Changes to a minibinder against an avidin family protein

The target is an avidin family protein from Burkholderiales.

Target sequence: MPLTGRPVFRSTQYKGDTMTIRVGRWLSRNGGGLEILSIGPGAHFTGRYQTKVGKPDPNAWFETHGMTDGSLIGFTVLWKNQSEQHASLTTFAGRYLAAGDQDGLGDASRERIEAQWVLARLYEDDDPGKPHAMWETFISNSTVWYWTP

Starting binder sequence: MTLEEKIVKALSEAKTEEELNKLADEIIDYFVENKISLQQAEQIMQQVQNQYVAQKYGSEAEPGYGYKDPKLKLFNRIVADKLYKKYKELAQ

Backbone model:
């Protein structure tokens, strides 16, 4: 049985800029997501975020700032809207997945960012005399954003 | 199935406040029977909440502050009321 293993010393070729986290729109299948507006010195990025969940204006964009090295990304969104002032915020930690990468969430045929998030919220007492569920202060889950130029 | 998965399934299937109360009673009984600490119980309930949200809204859930699920909110309050009352009784 002839075995010609590929030369493995070049099989670890890294991604180029067009294959990593970059300026542009990274949207979920539900239409919300992250738009990266600039990536500057020190890996800082500026952007905006839109969510379709539970907002009086689901088309609103929220300013965000964070960091990315092209492979990893971290940022925070403060959910301030016209009906509430400072009700909550969400922090995100994510990684780039190339098209074809089966290791992660989402449609593997598409390049995407997989992220974990934690939503923190102040719980207003709307039922005095009854305890809050302490676990309601923090909700965590994952999400996926697809490159959507 | 894990404990959290069983609770999420029952929560998903529950349609009435009576069913939510019955589920909450079963959960508290389980915690007491198995000597689950209050801190551990709260951690379990947090995982139930996270899994329920993921199941209902998908693995690509939107991370906004506006997760206003009336059944989940009612369930969380029912469980919290029973849990904290029960564990306060046990500490005496």
């Amino acid at each position: 049985m002839p075995l010609t293993g590929r030369p493995v010393f070049r099989s670890t070729q890294y991604k180029g800029d067009t294959m990593t986290i970059r300026v542009g729109r990274w949207l979920s299948r539900n239409g919300g997501g992250l738009e990266i507006l600039s990536i500057g010195p020190g890996a800082h990025f500026t952007g905006r975020y839109q969510t379709k969940v539970g907002k009086p204006d689901p088309n609103a964009w929220f300013e965000t700032h964070g960091m990315t090295d092209g492979s990893l990304i971290g940022f925070t969104v403060l959910w301030k809207n016209q009906s509430e002032q400072h009700a909550s915020l969400t922090t995100f930690a994510g990684r780039y997945l190339a098209a074809g990468d089966q290791d992660g969430l989402g449609d593997a045929s598409r390049e995407r960012i997989e992220a974990q998030w934690v939503l923190a919220r102040l719980y207003e007492d709307d039922d005095p005399g009854k305890p809050h569920a302490m676990w309601e202060t923090f909700i965590s889950n994952s999400t996926v954003w697809y490159w959507t130029p | 199935m894990t404990l959290e998965e069983k609770i999420v399934k029952a929560l998903s299937e529950a349609k009435t406040e009576e069913e939510l109360n019955k589920l909450a009673d079963e959960i508290i009984d389980y915690f007491v029977e198995n000597k689950i600490s209050l801190q551990q119980a709260e951690q379990i309930m947090q995982q139930v909440q996270n899994q329920y949200v993921a199941q209902k809204y998908g693995s690509e859930a939107e991370p906004g502050y506006g997760y206003k699920d009336p059944k989940l909110k009612l369930f969380n309050r029912i469980v919290a009321d029973k849990l904290y009352k029960k564990y306060k009784e046990l500490a005496q």

Nothing here is measured experimentally: the structures and the effects on binding are all computed predictions.

1. The first variant makes the change Gln49Ala in helix 3 of the starting binder, which serves as the parent until a variant outdoes it. The glutamine hydrogen-bonds to the backbone of target Trp135 and Phe138 and lies against Trp135 and Ile139. The variant comes out behind in the prediction. Alanine only grazes Trp135, probably because it is too short, and its side chain offers the target backbone no hydrogen bond.

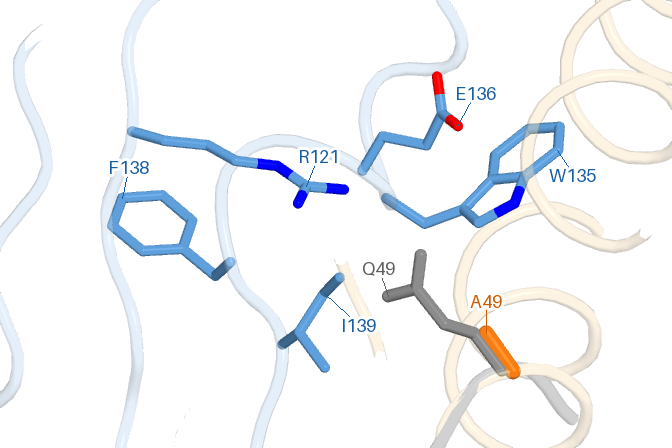
Gln49Ala is shown with target Trp135, Phe138 and Ile139, with the old side chain gray, the new one orange and the target's residues blue. Only one of the repeated predictions is pictured each time, with dashes for its possible hydrogen bonds; some don't hold up in repeat predictions, and the text doesn't count them.

2. Leu83Tyr replaces a helix 4 leucine that rests against target Trp135. The modelled interaction gets weaker. The tyrosine cannot be placed reliably, so there are no contacts to interpret, though a larger, more rigid ring may fit poorly beside the tryptophan.

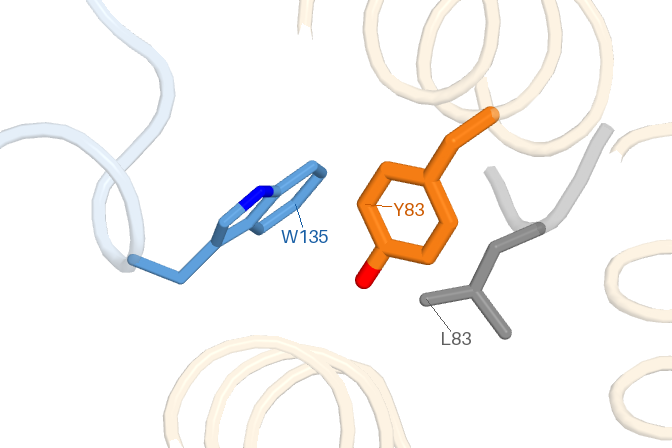
Leu83Tyr is shown beside target Trp135.

3. Gln49Asn in helix 3 is combined with Tyr84Arg in helix 4. Binder Gln49 contacts target Trp135, Phe138 and Ile139, while Tyr84 leans on target Pro131 and hydrogen-bonds to the Met134 backbone. In the prediction, the pair falls behind the parent. Asn49 hardly reaches Trp135, Arg84 finds no lasting partner, and binder Glu42 and Gln46 lose their hold on Trp135. As with alanine, a shorter residue at 49 seems to lack the reach, but the arginine may share the blame.

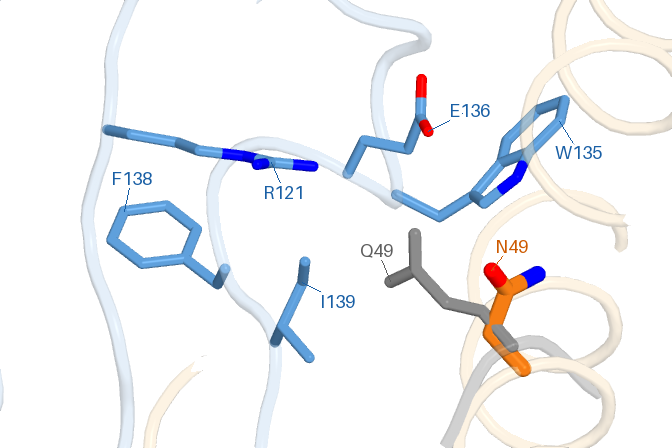
Gln49Asn is shown with target Trp135, Phe138 and Ile139.

4. Met45Leu and Gln46Lys alter neighbors in helix 3. Both original residues touch target Trp135, and the glutamine also hydrogen-bonds to the backbone of target Phe138. Here the modelled interaction gets much weaker, and neither new side chain has a dependable position. Leucine branches where methionine is flexible, and lysine puts a charge in place of a neutral amide. Either could disturb the fit around Trp135.

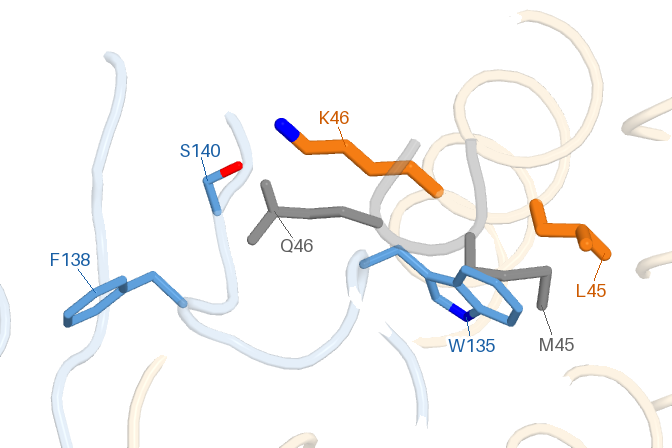
Met45Leu and Gln46Lys are shown with target Trp135, Phe138 and Ser140.

5. Ala80Thr enlarges a helix 4 residue that sits against target Ala133. This variant comes out behind in the prediction. Threonine keeps that contact and also reaches target Trp135, but binder Tyr84 loses its hydrogen bond to the target Met134 backbone. The added bulk may nudge the helix away from a surface that alanine lets it approach closely.

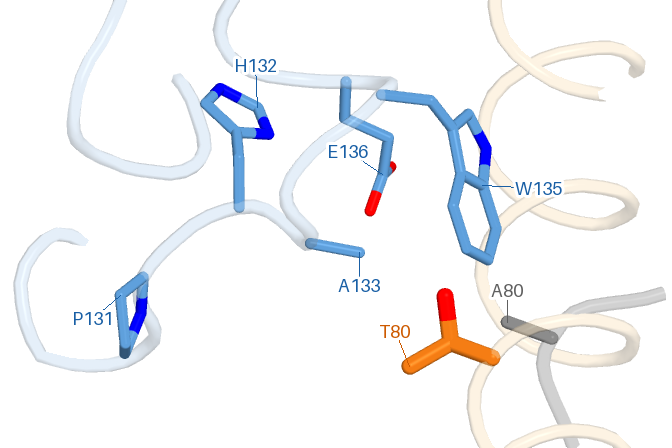
Ala80Thr is shown with target Pro131, Ala133 and Trp135.

6. Val79Glu puts an acid in helix 4, where the valine makes a nonpolar contact with target Trp135. The prediction puts it far behind the parent. Where the glutamate would sit is uncertain, but pressing a carboxylate against the tryptophan would plausibly strip it of water with little in return.

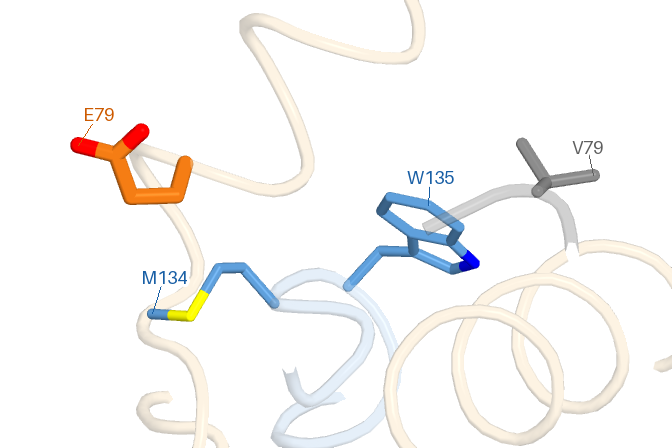
The Val79Glu variant is laid onto the parent's pose, beside target Met134 and Trp135.

7. Val79Thr changes the same valine against target Trp135, keeping its shape but exchanging a methyl for a hydroxyl. The modelled interaction weakens. Threonine still touches the tryptophan, although contacts elsewhere drop out, including the salt bridge from binder Arg77 to target Asp126. Taken with the glutamate, this suggests that position 79 prefers a nonpolar side chain, with a hydroxyl costing less than a charge.

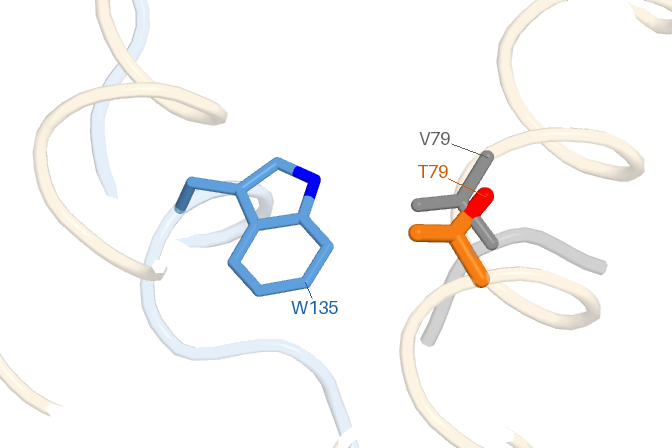
Val79Thr is shown beside target Trp135.

8. Tyr65Gln lies in the binder loop between helices 3 and 4, where the tyrosine rests on target Lys55, Trp79 and Asn81. The variant comes out far ahead in the prediction and becomes the parent. The glutamine only brushes target Val53, Trp117 and Ile139, so its own contacts do not explain the gain. Elsewhere, binder Ser59 gains a backbone-to-backbone hydrogen bond with target Thr143, and binder Tyr67 trades target Trp117 for Arg121. Removing the bulky ring may let the loop settle better along the target strand.

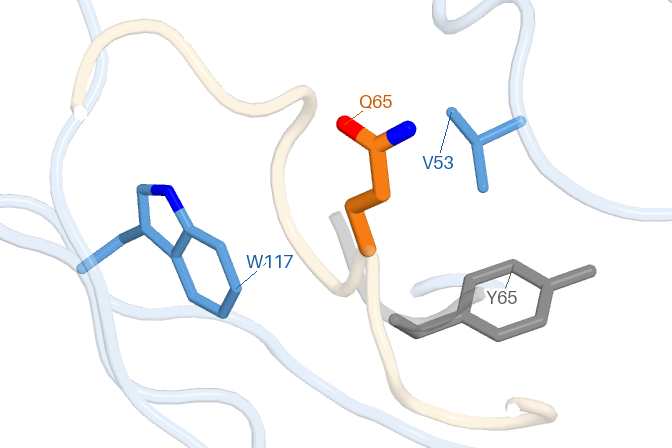
Tyr65Gln is shown with target Val53 and Trp117, with the old binder laid onto the new pose.

9. Asn50Asp, made with Gln65 now in place, changes a helix 3 asparagine that hydrogen-bonds to target Ser140. The result is a much weaker modelled interaction. Aspartate makes only glancing contact with the serine, and neighboring binder Gln49 lets go of target Phe138 and Ile139. Since the size is nearly the same, the likely cause is chemical: aspartate lacks the amide's hydrogen-bond donor and brings a negative charge up to the strand.

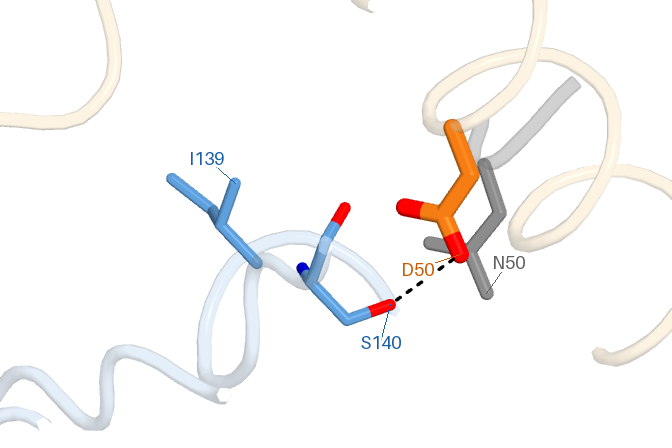
Asn50Asp is shown with target Ile139 and Ser140.

10. Glu62Phe in the loop comes together with Ala80Val in helix 4. The glutamate hydrogen-bonds to target Ser28, Asn30 and Thr51 and touches Val53, while the alanine meets target Ala133. This variant lands far behind in the prediction, with neither new residue reliably located. A phenylalanine side chain cannot make those hydrogen bonds, and valine may crowd position 80 as threonine seems to, but the effects cannot be separated.

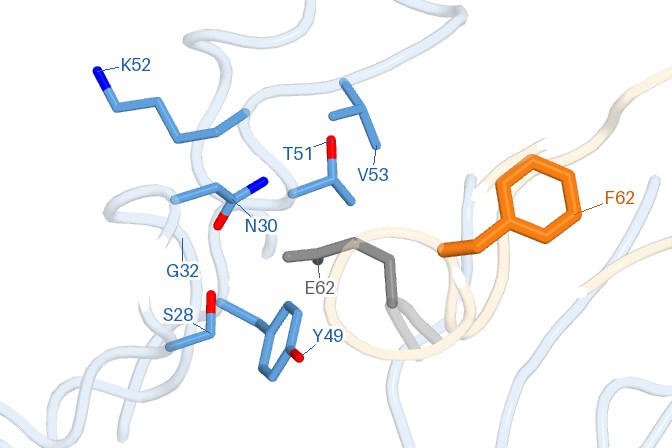
Glu62Phe is shown with target Ser28, Asn30, Thr51 and Val53.

11. Ala54Gly and Asn76Gln change helices 3 and 4, respectively. The alanine just skims target Asn141, whereas the asparagine hydrogen-bonds to target Trp135 and lies against it and Glu136. Together they make the modelled interaction weaker. Gly54 remains marginal, and the longer Gln76 keeps the packing but hydrogen-bonds to target Arg121 instead. Binder Ala80 also shifts from target Ala133 to Trp135. The lost bond to the tryptophan could be responsible, as could glycine's tendency to loosen a helix.

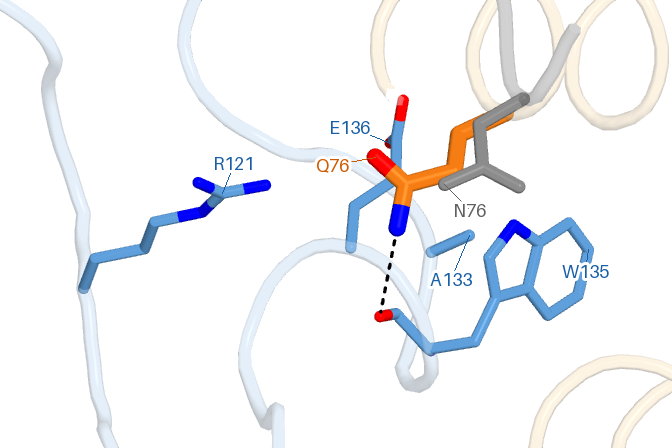
Asn76Gln is shown with target Arg121, Trp135 and Glu136.

12. Ser59Pro and Ala61Thr both fall in the loop. Each original residue uses its backbone to hydrogen-bond with target Ser142 and Thr143, and the serine also touches target Leu105. The modelled interaction gets stronger, and both changes join Gln65 in the new parent. Pro59 keeps the Leu105 contact but gives up the serine's backbone bonds. Thr61 retains those of the alanine and adds hydrogen bonds to target Trp117 and the Ser142 backbone. Binder Asn50 gains a backbone bond to target Asn141, while binder Gln49 loses target Phe138 and Ile139. The hydroxyl may anchor the loop and the proline may stiffen it, but neither change is tested alone.

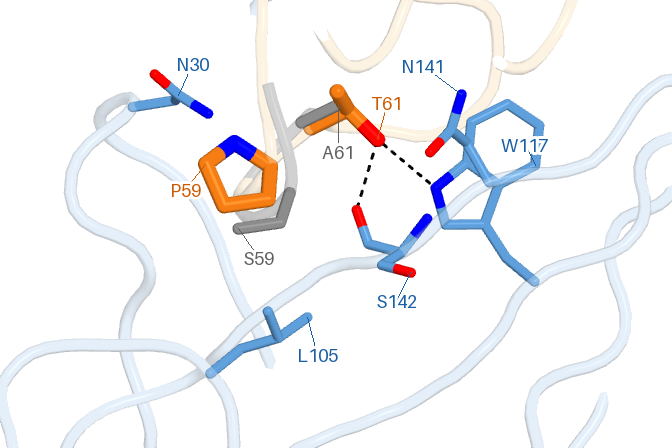
Ser59Pro and Ala61Thr are shown with target Leu105, Trp117, Asn141 and Ser142.

13. Glu60Met replaces a loop glutamate that forms a salt bridge with target Arg29, hydrogen-bonds to Tyr146 and lies against Val144. The prediction places this variant behind the parent. Methionine spreads over target Leu105, Glu114 and Ser142 through Val144, and the hydrogen bonds of binder Thr61 rearrange. The broader contact apparently does not make up for the lost charge pairing and the bond to Tyr146.

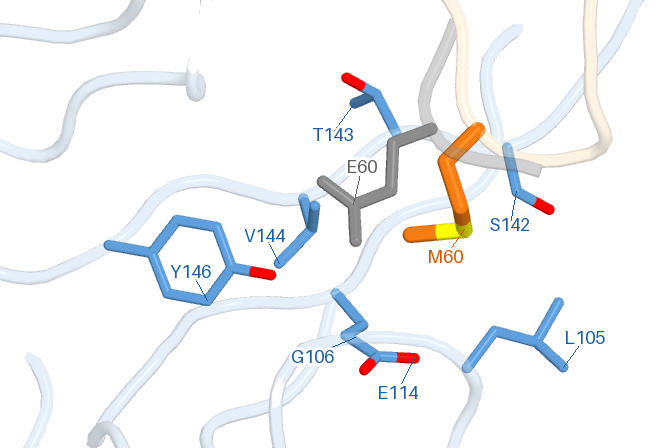
Glu60Met is shown with target Leu105, Glu114, Val144 and Tyr146.

14. Asn76Leu and Arg77Glu sit side by side in helix 4. In this parent, the asparagine touches and hydrogen-bonds to target Trp135 and Glu136, and the arginine lies against target Lys130. The modelled interaction becomes far weaker. Leu76 keeps only a nonpolar contact with Trp135, Glu77 has no consistent partner, and binder Tyr84 loses its bond to the target Met134 backbone. The missing amide may matter, as may a new negative charge near target Asp126 and Asp127.

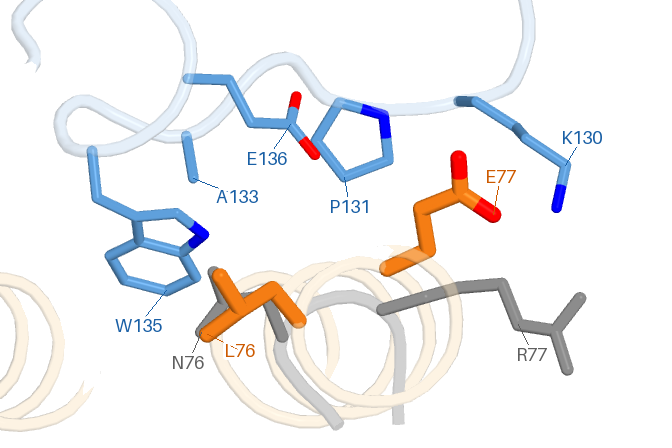
Asn76Leu and Arg77Glu are shown with target Lys130, Trp135 and Glu136.

15. Glu60Gln and Lys68Asp alter charges in the loop. The glutamate engages target Arg29, Val144 and Tyr146, while the lysine scarcely meets target Lys55. The combination comes out behind in the prediction. Gln60 only skirts the target strand from Asn141 to Val144, and Asp68 makes no persistent contact. Glutamine, like methionine, loses the Arg29 salt bridge, which points to the value of an acid at 60, although the aspartate may contribute.

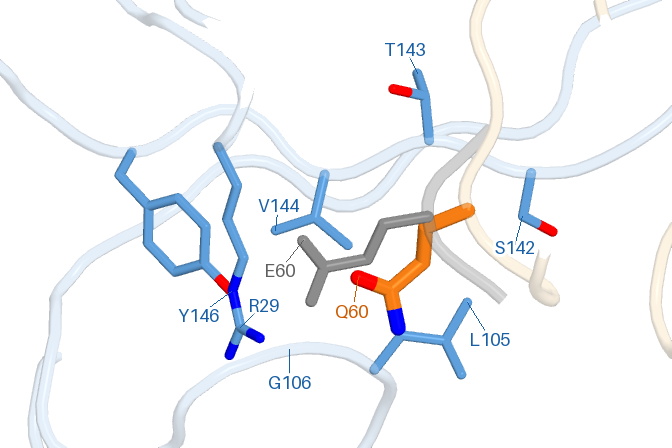
Glu60Gln is shown with target Arg29, Val144 and Tyr146.

16. Lys68Arg changes that same loop lysine, in faint contact with target Lys55, while keeping its charge. The modelled interaction is essentially unchanged, and the parent is retained. Arginine sits near the like charges of target Lys55 and Arg121, while binder Thr61 and Glu62 pick up hydrogen bonds to target Trp117 and Thr51, respectively. These effects may cancel, or the position may be too peripheral to matter much.

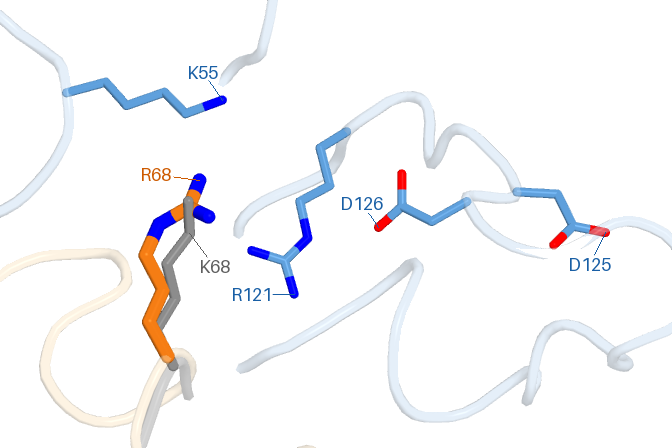
Lys68Arg is shown with target Lys55, Arg121, Asp125 and Asp126.

17. Thr61Tyr puts an aromatic ring in place of the loop threonine that hydrogen-bonds to target Trp117, Ser142 and Thr143. In the prediction it comes out far behind. Tyrosine rests on Trp117 without those bonds, binder Pro59 leaves target Leu105, and binder Glu60 loses its salt bridge to target Arg29. Since both alanine and threonine support the backbone pairing here, the ring is probably too large to let the loop lie along the strand.

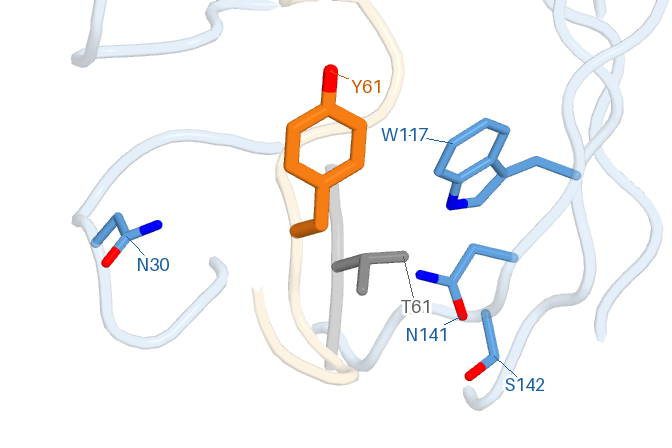
Thr61Tyr is shown with target Asn30, Trp117, Asn141 and Ser142.

The best design overall is variant 12, which carries Ser59Pro, Ala61Thr and Tyr65Gln. It comes out far ahead of the starting binder in the prediction, and its interface is modelled with confidence.

Final binder sequence: MTLEEKIVKALSEAKTEEELNKLADEIIDYFVENKISLQQAEQIMQQVQNQYVAQKYGPETEPGQGYKDPKLKLFNRIVADKLYKKYKELAQ

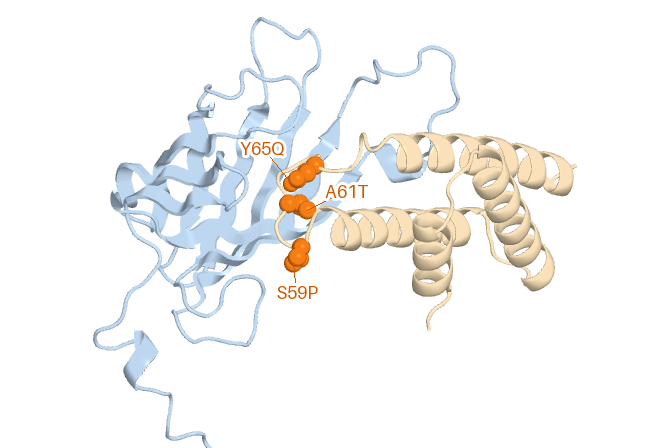
The final complex is shown with the target pale blue, the binder pale orange and the side chains that differ from the start as orange spheres.

The predictions favor a binder that surrounds target Trp135 with helices 3 and 4. Binder Met45, Val79 and Leu83 supply nonpolar contact, Glu42 also lies against the tryptophan, and a small Ala80 fits against target Ala133. Neutral amides at binder positions 46, 49, 50 and 76 provide hydrogen bonds along the target from Trp135 to Ser140, with the clearest support for glutamine at 49 and asparagine at 50.

In the binder loop, they favor an acid at 60 facing target Arg29, a compact residue at 61 that allows backbone pairing with target Ser142, and glutamine over tyrosine at 65. Pro59 and Thr61 are favored as a pair, and a polar Glu62 appears worth keeping. The changes to avoid, on these predictions, are added bulk at 80 or 83, an aromatic ring at 61, polarity at 79, a shorter side chain at 49, a negative charge at 50 and the loss of one at 60.